Replacements in an antibody Fv directed at a DUF3168 protein

The target was a DUF3168 domain-containing protein from Microbacteriaceae, possibly a single domain of it: MAEVIIAPDAEGRAVAYLKARFTALGDSAKVGTKFPATGSSRFVRVVRAGGVSELAYDHPRLVFICSGSSSVTAERLCSLTRALVLAWARLSDDVTRVQDAGDMAYVPDPDSGQDRYQFAVQVDMKMSAI

The starting Fv, numbered sequentially along each chain: VH: QVQLVQSGAEVKKPGSSVKVSCKASGYTFTDSFIHWVRQAPGQGLEWIGYINLIKGKIEYNQKFKDKATITADESTNTAYMELSSLRSEDTAVYYCARDDVFVFYWGQGTLVTVSS VL: DIQMTQSPSTLSASVGDRVTITCSASSSLYYLHWYQQKPGKAPKLLIYTTTYLKSGVPARFSGSGSGTEFTLTISSLQPDDFATYYCHQDKQLPETFGQGTKVEVK

In silico complex, binder last:
Amino acid sequence: MAEVIIAPDAEGRAVAYLKARFTALGDSAKVGTKFPATGSSRFVRVVRAGGVSELAYDHPRLVFICSGSSSVTAERLCSLTRALVLAWARLSDDVTRVQDAGDMAYVPDPDSGQDRYQFAVQVDMKMSAI
Amino acid sequence: QVQLVQSGAEVKKPGSSVKVSCKASGYTFTDSFIHWVRQAPGQGLEWIGYINLIKGKIEYNQKFKDKATITADESTNTAYMELSSLRSEDTAVYYCARDDVFVFYWGQGTLVTVSS
Amino acid sequence: DIQMTQSPSTLSASVGDRVTITCSASSSLYYLHWYQQKPGKAPKLLIYTTTYLKSGVPARFSGSGSGTEFTLTISSLQPDDFATYYCHQDKQLPETFGQGTKVEVK
Repeated sequence: MAEVIIAPDAEGRAVAYLKARFTALGDSAKVGTKFPATGSSRFVRVVRAGGVSELAYDHPRLVFICSGSSSVTAERLCSLTRALVLAWARLSDDVTRVQDAGDMAYVPDPDSGQDRYQFAVQVDMKMSAI
Repeated sequence: QVQLVQSGAEVKKPGSSVKVSCKASGYTFTDSFIHWVRQAPGQGLEWIGYINLIKGKIEYNQKFKDKATITADESTNTAYMELSSLRSEDTAVYYCARDDVFVFYWGQGTLVTVSS
Repeated sequence: DIQMTQSPSTLSASVGDRVTITCSASSSLYYLHWYQQKPGKAPKLLIYTTTYLKSGVPARFSGSGSGTEFTLTISSLQPDDFATYYCHQDKQLPETFGQGTKVEVK
């Protein structure tokens, strides 16, 4: 029987981690892989923007895009999200390293003009089936 | 509710050792860090080290590497810090603190006095 | 080691004053934390990640800054705010605190 070794769901793991951290902090921010169609709520979108998978480990580059009702709100959410993501390896057995991959950048939504900030990290994580 | 209860005050002679305990309750002991921080009389806060109970890793401030030994007993949910070769400058309040990434709970502190 | 330097070391103020405390880091930080400590008590977290108030902390407290320069502000000092304040970095081991700023009655 041929068995497919599946790379870890890097986006899903990051979403689950951030949801748990925001809940522990009592923070109302929402997290997902797609922005909701409506709303000015504080939201974090996680996107895999590349990276290399190996037999034992995955090395995703993850981008976190943070929105808010204003540029100030979006920037503050982005700063908090970045702090939590940089702490991820300390709190997870399956994430071995998180490395900062650039400064926060203002990236408003070109269609709606919604204020957004983003940052990127390089992550090392264990593969599921191993 | 999260609680960290430390052992009582100690008076020690120079050259002796002391072991301070920090009993944790109200959370899963192995899902966090326990830090040790000291404060000499009239002075600021000084980080000694931590035990990462999630990964089983201990880190020390190099200043304290030969002075302090951090351990934990998972069966009793208790962290310990032993100070060896005590000198008068080791007189301080010693705190333990639970770290769950920006969610911090501190013990009440343990005064260790080293005098002849 | 990242050295954290607070200014001023001591500050005399009256109830109602606006109080500003600064913290300089010897190298760039992503964020920092602020603690309050009263005599005989353990430190209490006020602000995490530069700007976020810990639950139960009054809105008169605020934090700001980036890089190597950070500020704690109390917009209108209350009697409960006379205490010593510490900044704290956890970016690099050993973790370090500022030397403290004592806010005392004028």

All structures and binding changes described here were computed predictions, not measurements.

Round 1. Light Tyr52Met (CDR-L2) was paired with light Glu95Val (CDR-L3). The tyrosine had hydrogen-bonded to the backbone of target Arg76 and Leu77 and packed against helical Arg76 and Leu80, while the glutamate only grazed target Arg90. The variant was a far poorer predicted binder than the start, which remained the template. Methionine just brushed target Asp27 and Leu80, valine made no steady contact, and heavy Asp99 lost its salt bridge to target Arg90. Either replacement could have been responsible.

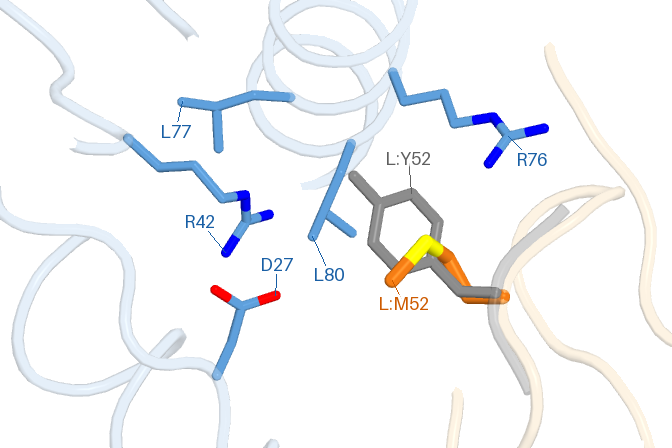
Light Tyr52Met near target Arg76, Leu77 and Leu80, with the old side chain gray, the new one orange and target residues blue. Throughout, dashed lines are the polar contacts of just the one model drawn; the text goes by what most predictions agree on, which may be fewer bonds.

Round 2. Heavy Phe33Ile changed a CDR-H1 residue that lay against target Arg90. This gave a better predicted binder, which became the template. Isoleucine kept that contact, and new packing appeared between heavy Ile54 and target Ser92, heavy Lys55 and target Arg90, and heavy Val101 and target Arg21. The smaller side chain may have let the neighboring loops settle closer.

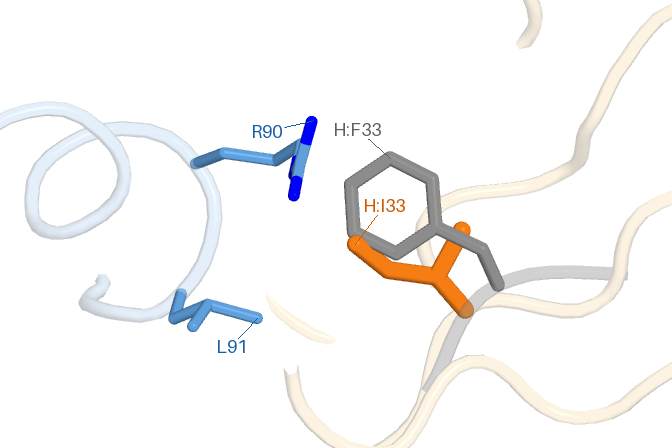
Heavy Phe33Ile beside target Arg90 and Leu91.

Round 3. Light Tyr52Met was tried alone, again removing the tyrosine that engaged target Arg76, Leu77 and Leu80. The result was a poorer predicted binder and was set aside. Methionine hardly reached the target, and light Tyr30 and Thr49 also lost contacts. With neither ring nor hydroxyl, it probably could not anchor this side of the interface.

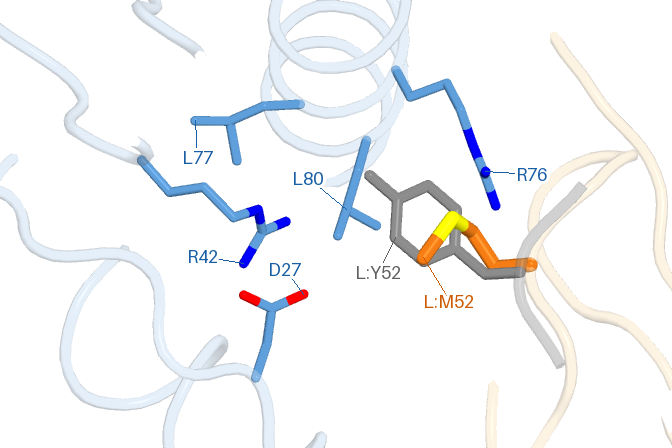
Light Tyr52Met near target Asp27, Arg76 and Leu80.

Round 4. Heavy Lys55Ile (CDR-H2) came with light Asp90Leu (CDR-L3). The lysine had packed on target Arg90 and hydrogen-bonded to the backbone of target Ala89, Ser92 and Val95, where a helix gives way to a loop. The aspartate had formed a salt bridge with target Arg90. A poorer predicted binder resulted, and the template stood. Both new residues made only glancing contact. Hydrocarbon side chains cannot supply those polar bonds, though which loss mattered more was unresolved.

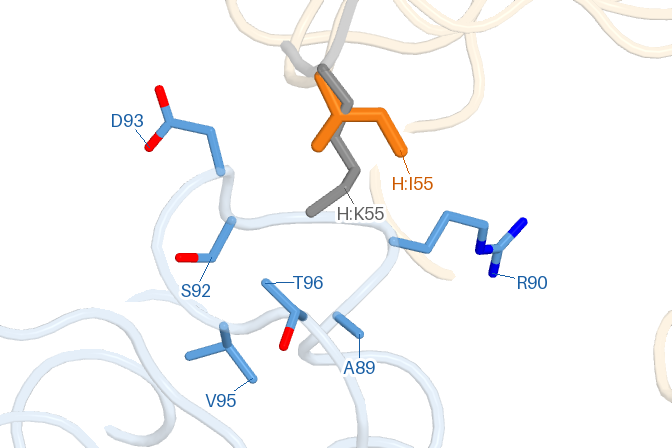
Heavy Lys55Ile near target Ala89, Arg90, Ser92 and Val95.

Round 5. Heavy Asn52Glu (CDR-H2) was combined with heavy Val101Met (CDR-H3). The asparagine had hydrogen-bonded to the backbone of target Arg90, and the valine had rested on target Arg21, Leu84 and Leu91. The pair made a far poorer predicted binder and was dropped. Methionine kept the valine's contacts and added target Ala87, whereas glutamate merely packed on target Arg90, and light Asp90 lost its salt bridge. The missing backbone bond was a plausible cause, but was not isolated.

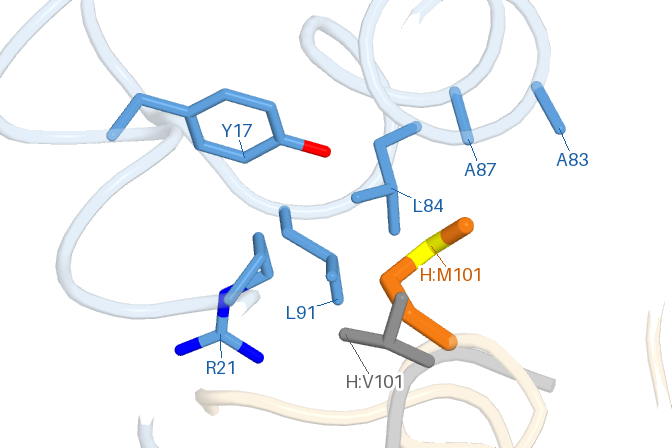
Heavy Val101Met among target Arg21, Leu84, Ala87 and Leu91.

Round 6. Light Tyr52His put a smaller ring in place of the tyrosine bound along target Arg76, Leu77 and Leu80. It was a poorer predicted binder than the template, which was retained. Histidine skimmed target Arg76 and Leu80 without the backbone bonds, and light Tyr30 and Thr49 lost the same contacts as in round 3. The site seemed to need tyrosine's reach and hydroxyl.

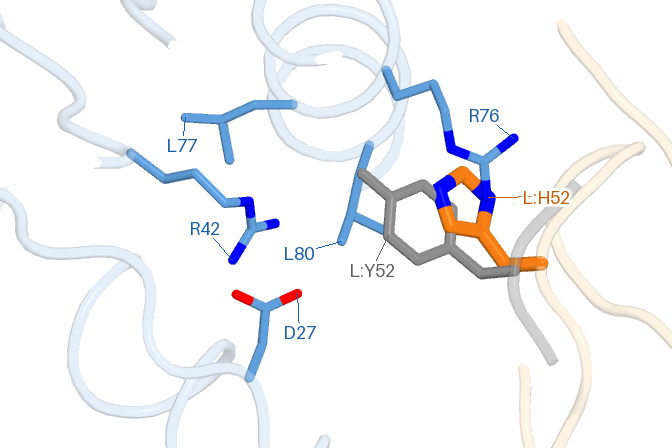
Light Tyr52His near target Arg76, Leu77 and Leu80.

Round 7. Heavy Asp100Glu (CDR-H3) accompanied light Lys91Tyr (CDR-L3). The aspartate had formed a salt bridge with target Arg21; the lysine had no steady partner. Together they produced a better predicted binder, and both entered the template. Glutamate gave up the bridge and only grazed target Ala24, tyrosine lightly touched target Leu86, and heavy Lys55 gained packing on target Ala89. These modest contacts did not explain the gain, but the bridge was apparently dispensable.

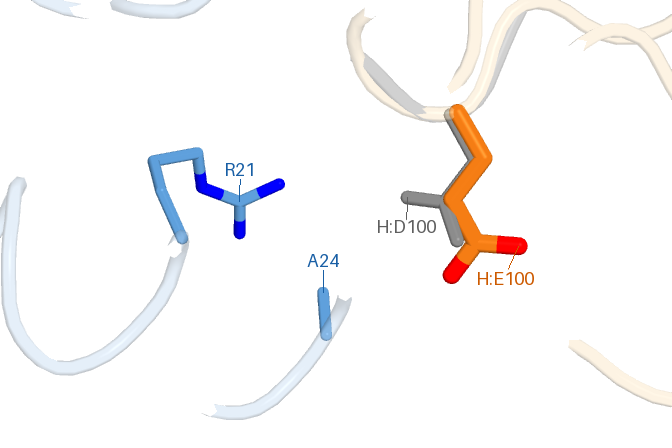
Heavy Asp100Glu near target Arg21 and Ala24.

Round 8. Heavy Asn52Trp replaced the asparagine bonded to the backbone of target Arg90. The outcome was a far poorer predicted binder, leaving the template unchanged. Tryptophan lay on target Leu91 and Ser92, while heavy Ile54 lost both of those contacts and heavy Ile33 lost target Arg90. Besides forfeiting the hydrogen bond, the bulky ring appeared to displace its neighbors.

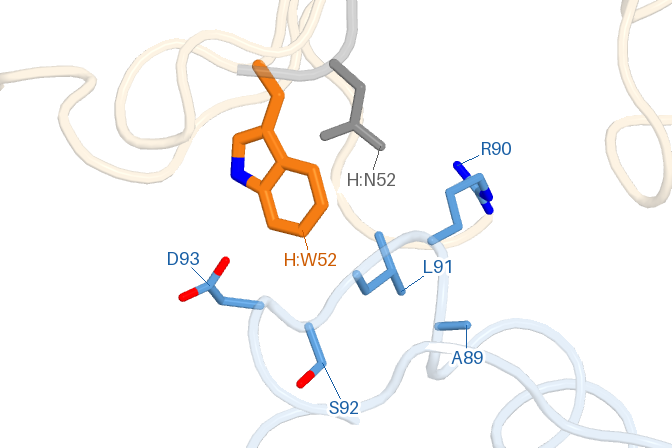
Heavy Asn52Trp near target Arg90, Leu91 and Ser92.

Round 9. Heavy Ile54His (CDR-H2) was joined by light Tyr30Gln (CDR-L1). The isoleucine had packed on target Leu91 and Ser92. The tyrosine had covered target Arg82, Leu86 and the strand residue Asp100, hydrogen-bonding to the last. This far poorer predicted binder was discarded. Histidine kept the packing and bonded to the backbone of target Leu91; glutamine bonded to target Arg82 and stayed on Leu86 but lost Asp100. Heavy Lys55 also lost packing. The new hydrogen bonds apparently could not compensate, whichever replacement did the harm.

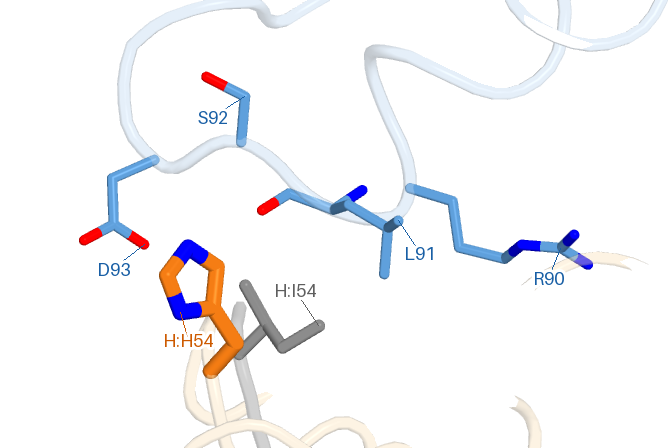
Heavy Ile54His beside target Leu91 and Ser92.

Round 10. Heavy Glu100Gln and Val101Ile altered adjacent CDR-H3 residues, the first barely meeting target Ala24 and the second lying on target Arg21 and Leu91. Predicted binding was about the same, so neither was adopted. Glutamine packed on target Leu91, and isoleucine on target Ala87, Arg90 and Leu91. The loop seemed to trade one set of contacts for another, with no evident need for the charge.

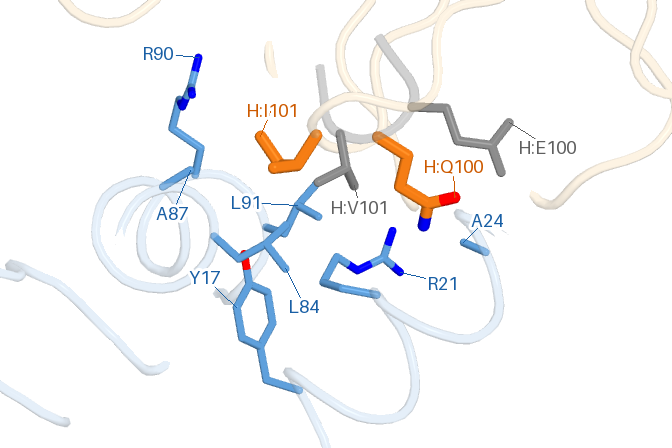
Heavy Glu100Gln and Val101Ile near target Arg21, Ala24, Ala87 and Leu91.

Round 11. Heavy Ile54Leu was tested with light Tyr31Asn (CDR-L1). The isoleucine had contacted target Leu91 and Ser92, and the tyrosine target Ala83. They yielded a poorer predicted binder and were not kept. Leucine preserved its predecessor's contacts, but asparagine scarcely reached the alanine, and light Asp90 lost its salt bridge to target Arg90. Losing the ring may have mattered more, though the pairing left that open.

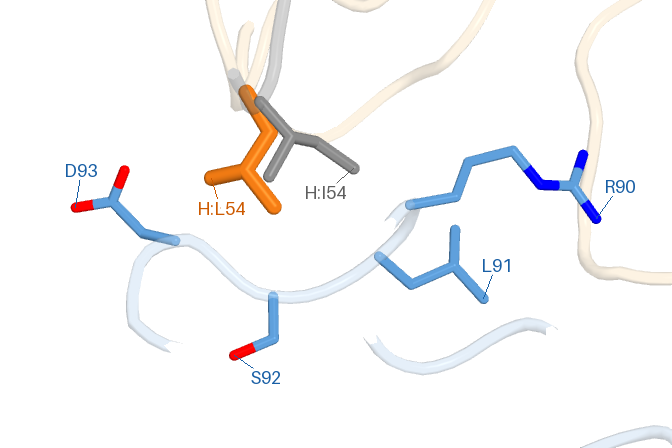
Heavy Ile54Leu beside target Leu91 and Ser92.

Round 12. Heavy Asn52Asp exchanged the amide bonded to the backbone of target Arg90 for a similarly sized acid. The template stayed, as this was a poorer predicted binder. Aspartate only brushed the arginine, and heavy Ile54 and Lys55 each lost some packing. Asparagine probably donated its hydrogen bond to a backbone carbonyl, which a carboxylate cannot do; glutamate and tryptophan had also lost this bond.

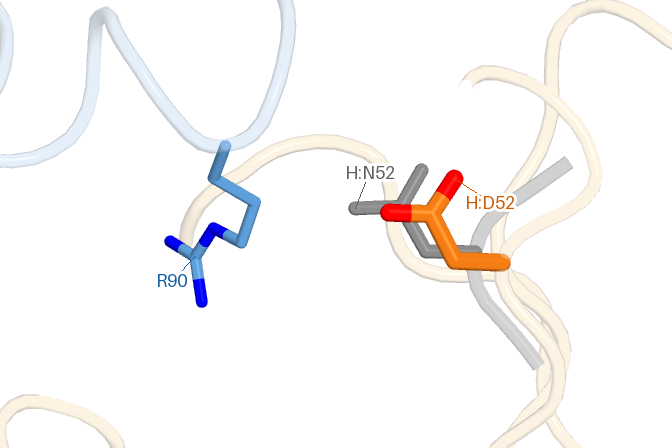
Heavy Asn52Asp beside target Arg90.

Round 13. Heavy Asp99Gln neutralized a CDR-H3 residue that had formed a salt bridge with target Arg90. It proved a better predicted binder and became the template. Glutamine hydrogen-bonded to the arginine, heavy Tyr50 gained packing on it, and light Asp90 now held it through a backbone hydrogen bond instead of a salt bridge. The longer, neutral side chain may have positioned the arginine better among its partners.

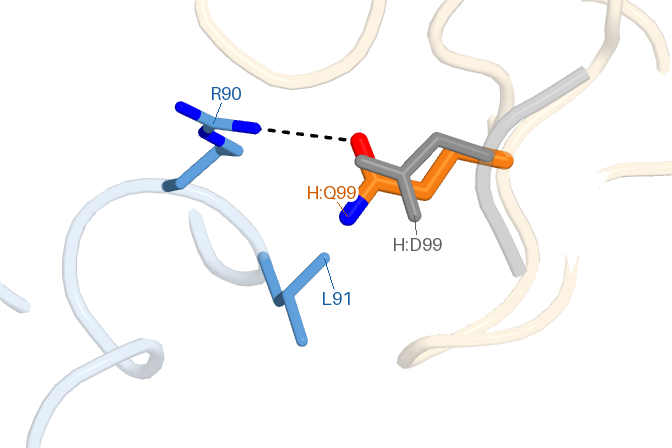
Heavy Asp99Gln near target Arg90 and Leu91.

Round 14. Light Tyr91Leu and Gln92Asn were made together in CDR-L3. The tyrosine had by now packed on target Leu86, while the glutamine had no steady contact. The variant was neither a better nor a poorer predicted binder, and the template was kept. Neither new residue held onto the target, suggesting that the tyrosine's contact contributed little.

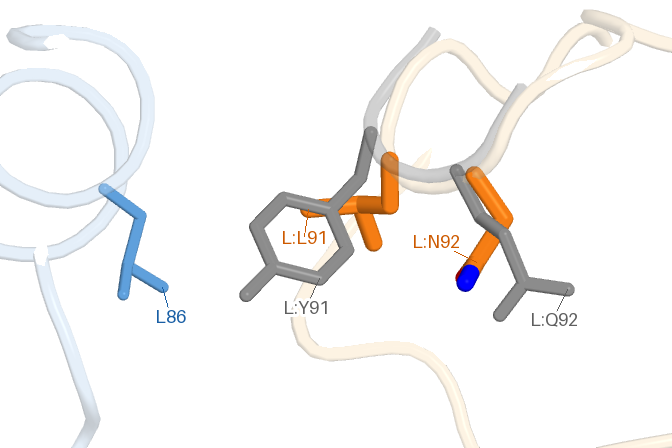
Light Tyr91Leu and Gln92Asn near target Leu86.

Round 15. Light Thr49Leu enlarged a CDR-L2 residue that sat on target Leu80 and Ala83. This made a poorer predicted binder and was not carried forward. Leucine retained only the alanine contact, and the backbone of light Thr51 lost its hydrogen bond to target Arg76. The extra bulk probably nudged the loop away from the helix.

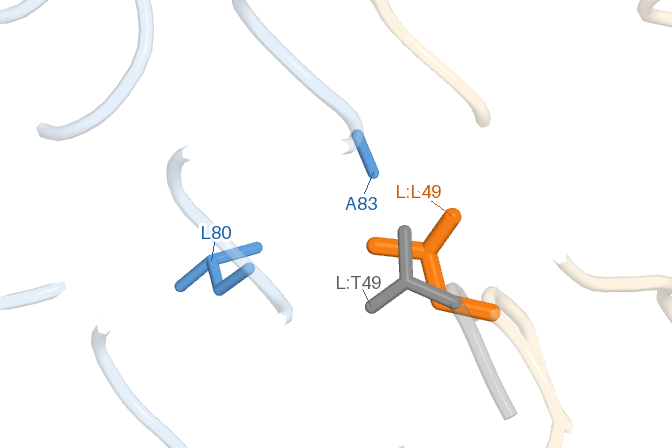
Light Thr49Leu beside target Leu80 and Ala83.

Round 16. Light Tyr31Val shortened the side chain lying over target Ala83. The variant emerged a poorer predicted binder, so the template held. Valine still touched the alanine, but light Thr49 no longer did, and heavy Phe102 left target Ala83 and Ala87 while gaining target Leu25. Taken with round 11, this suggested that the large ring helped seat the antibody on the helix.

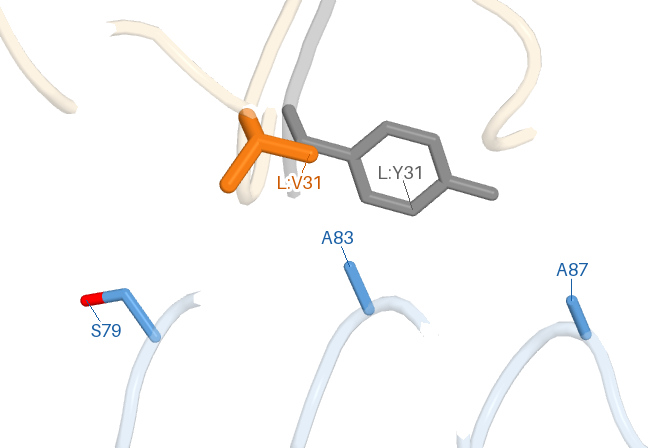
Light Tyr31Val near target Ser79, Ala83 and Ala87.

The best design was the template from round 13, carrying heavy Phe33Ile, Asp99Gln and Asp100Glu with light Lys91Tyr. It was a far better predicted binder than the start, with a confidently modelled interface. Its sequence was: VH: QVQLVQSGAEVKKPGSSVKVSCKASGYTFTDSIIHWVRQAPGQGLEWIGYINLIKGKIEYNQKFKDKATITADESTNTAYMELSSLRSEDTAVYYCARQEVFVFYWGQGTLVTVSS VL: DIQMTQSPSTLSASVGDRVTITCSASSSLYYLHWYQQKPGKAPKLLIYTTTYLKSGVPARFSGSGSGTEFTLTISSLQPDDFATYYCHQDYQLPETFGQGTKVEVK

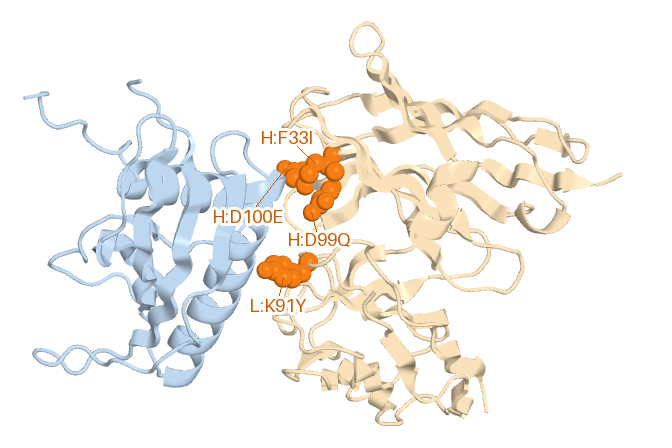
The final complex, with the target pale blue, the binder pale orange and side chains that differ from the start as orange spheres.

The predictions favored a binder that covered the target's helical face from Arg76 to Leu91 and surrounded Arg90 with mixed chemistry. Around that arginine they favored a compact hydrophobe at heavy 33, a neutral amide at heavy 99 and asparagine at heavy 52 for the backbone bond, supported by packing from heavy Tyr50 and a salt bridge from light Glu95. Heavy Ile54 and Lys55 held the adjoining loop, though neither was tested alone.

Along the helix, the predictions favored tyrosine at light 52 and 31 and the small threonine at light 49. Light Tyr30 and Tyr48 and heavy Phe102 supplied further aromatic packing. Heavy 100 and 101 and light 91 and 92 looked more tolerant. The changes to avoid were shrinking the light-chain tyrosines at 31 and 52, adding bulk at light 49, and placing an acid or a large ring at heavy 52. Preserving backbone hydrogen bonds appeared to matter more than preserving every salt bridge.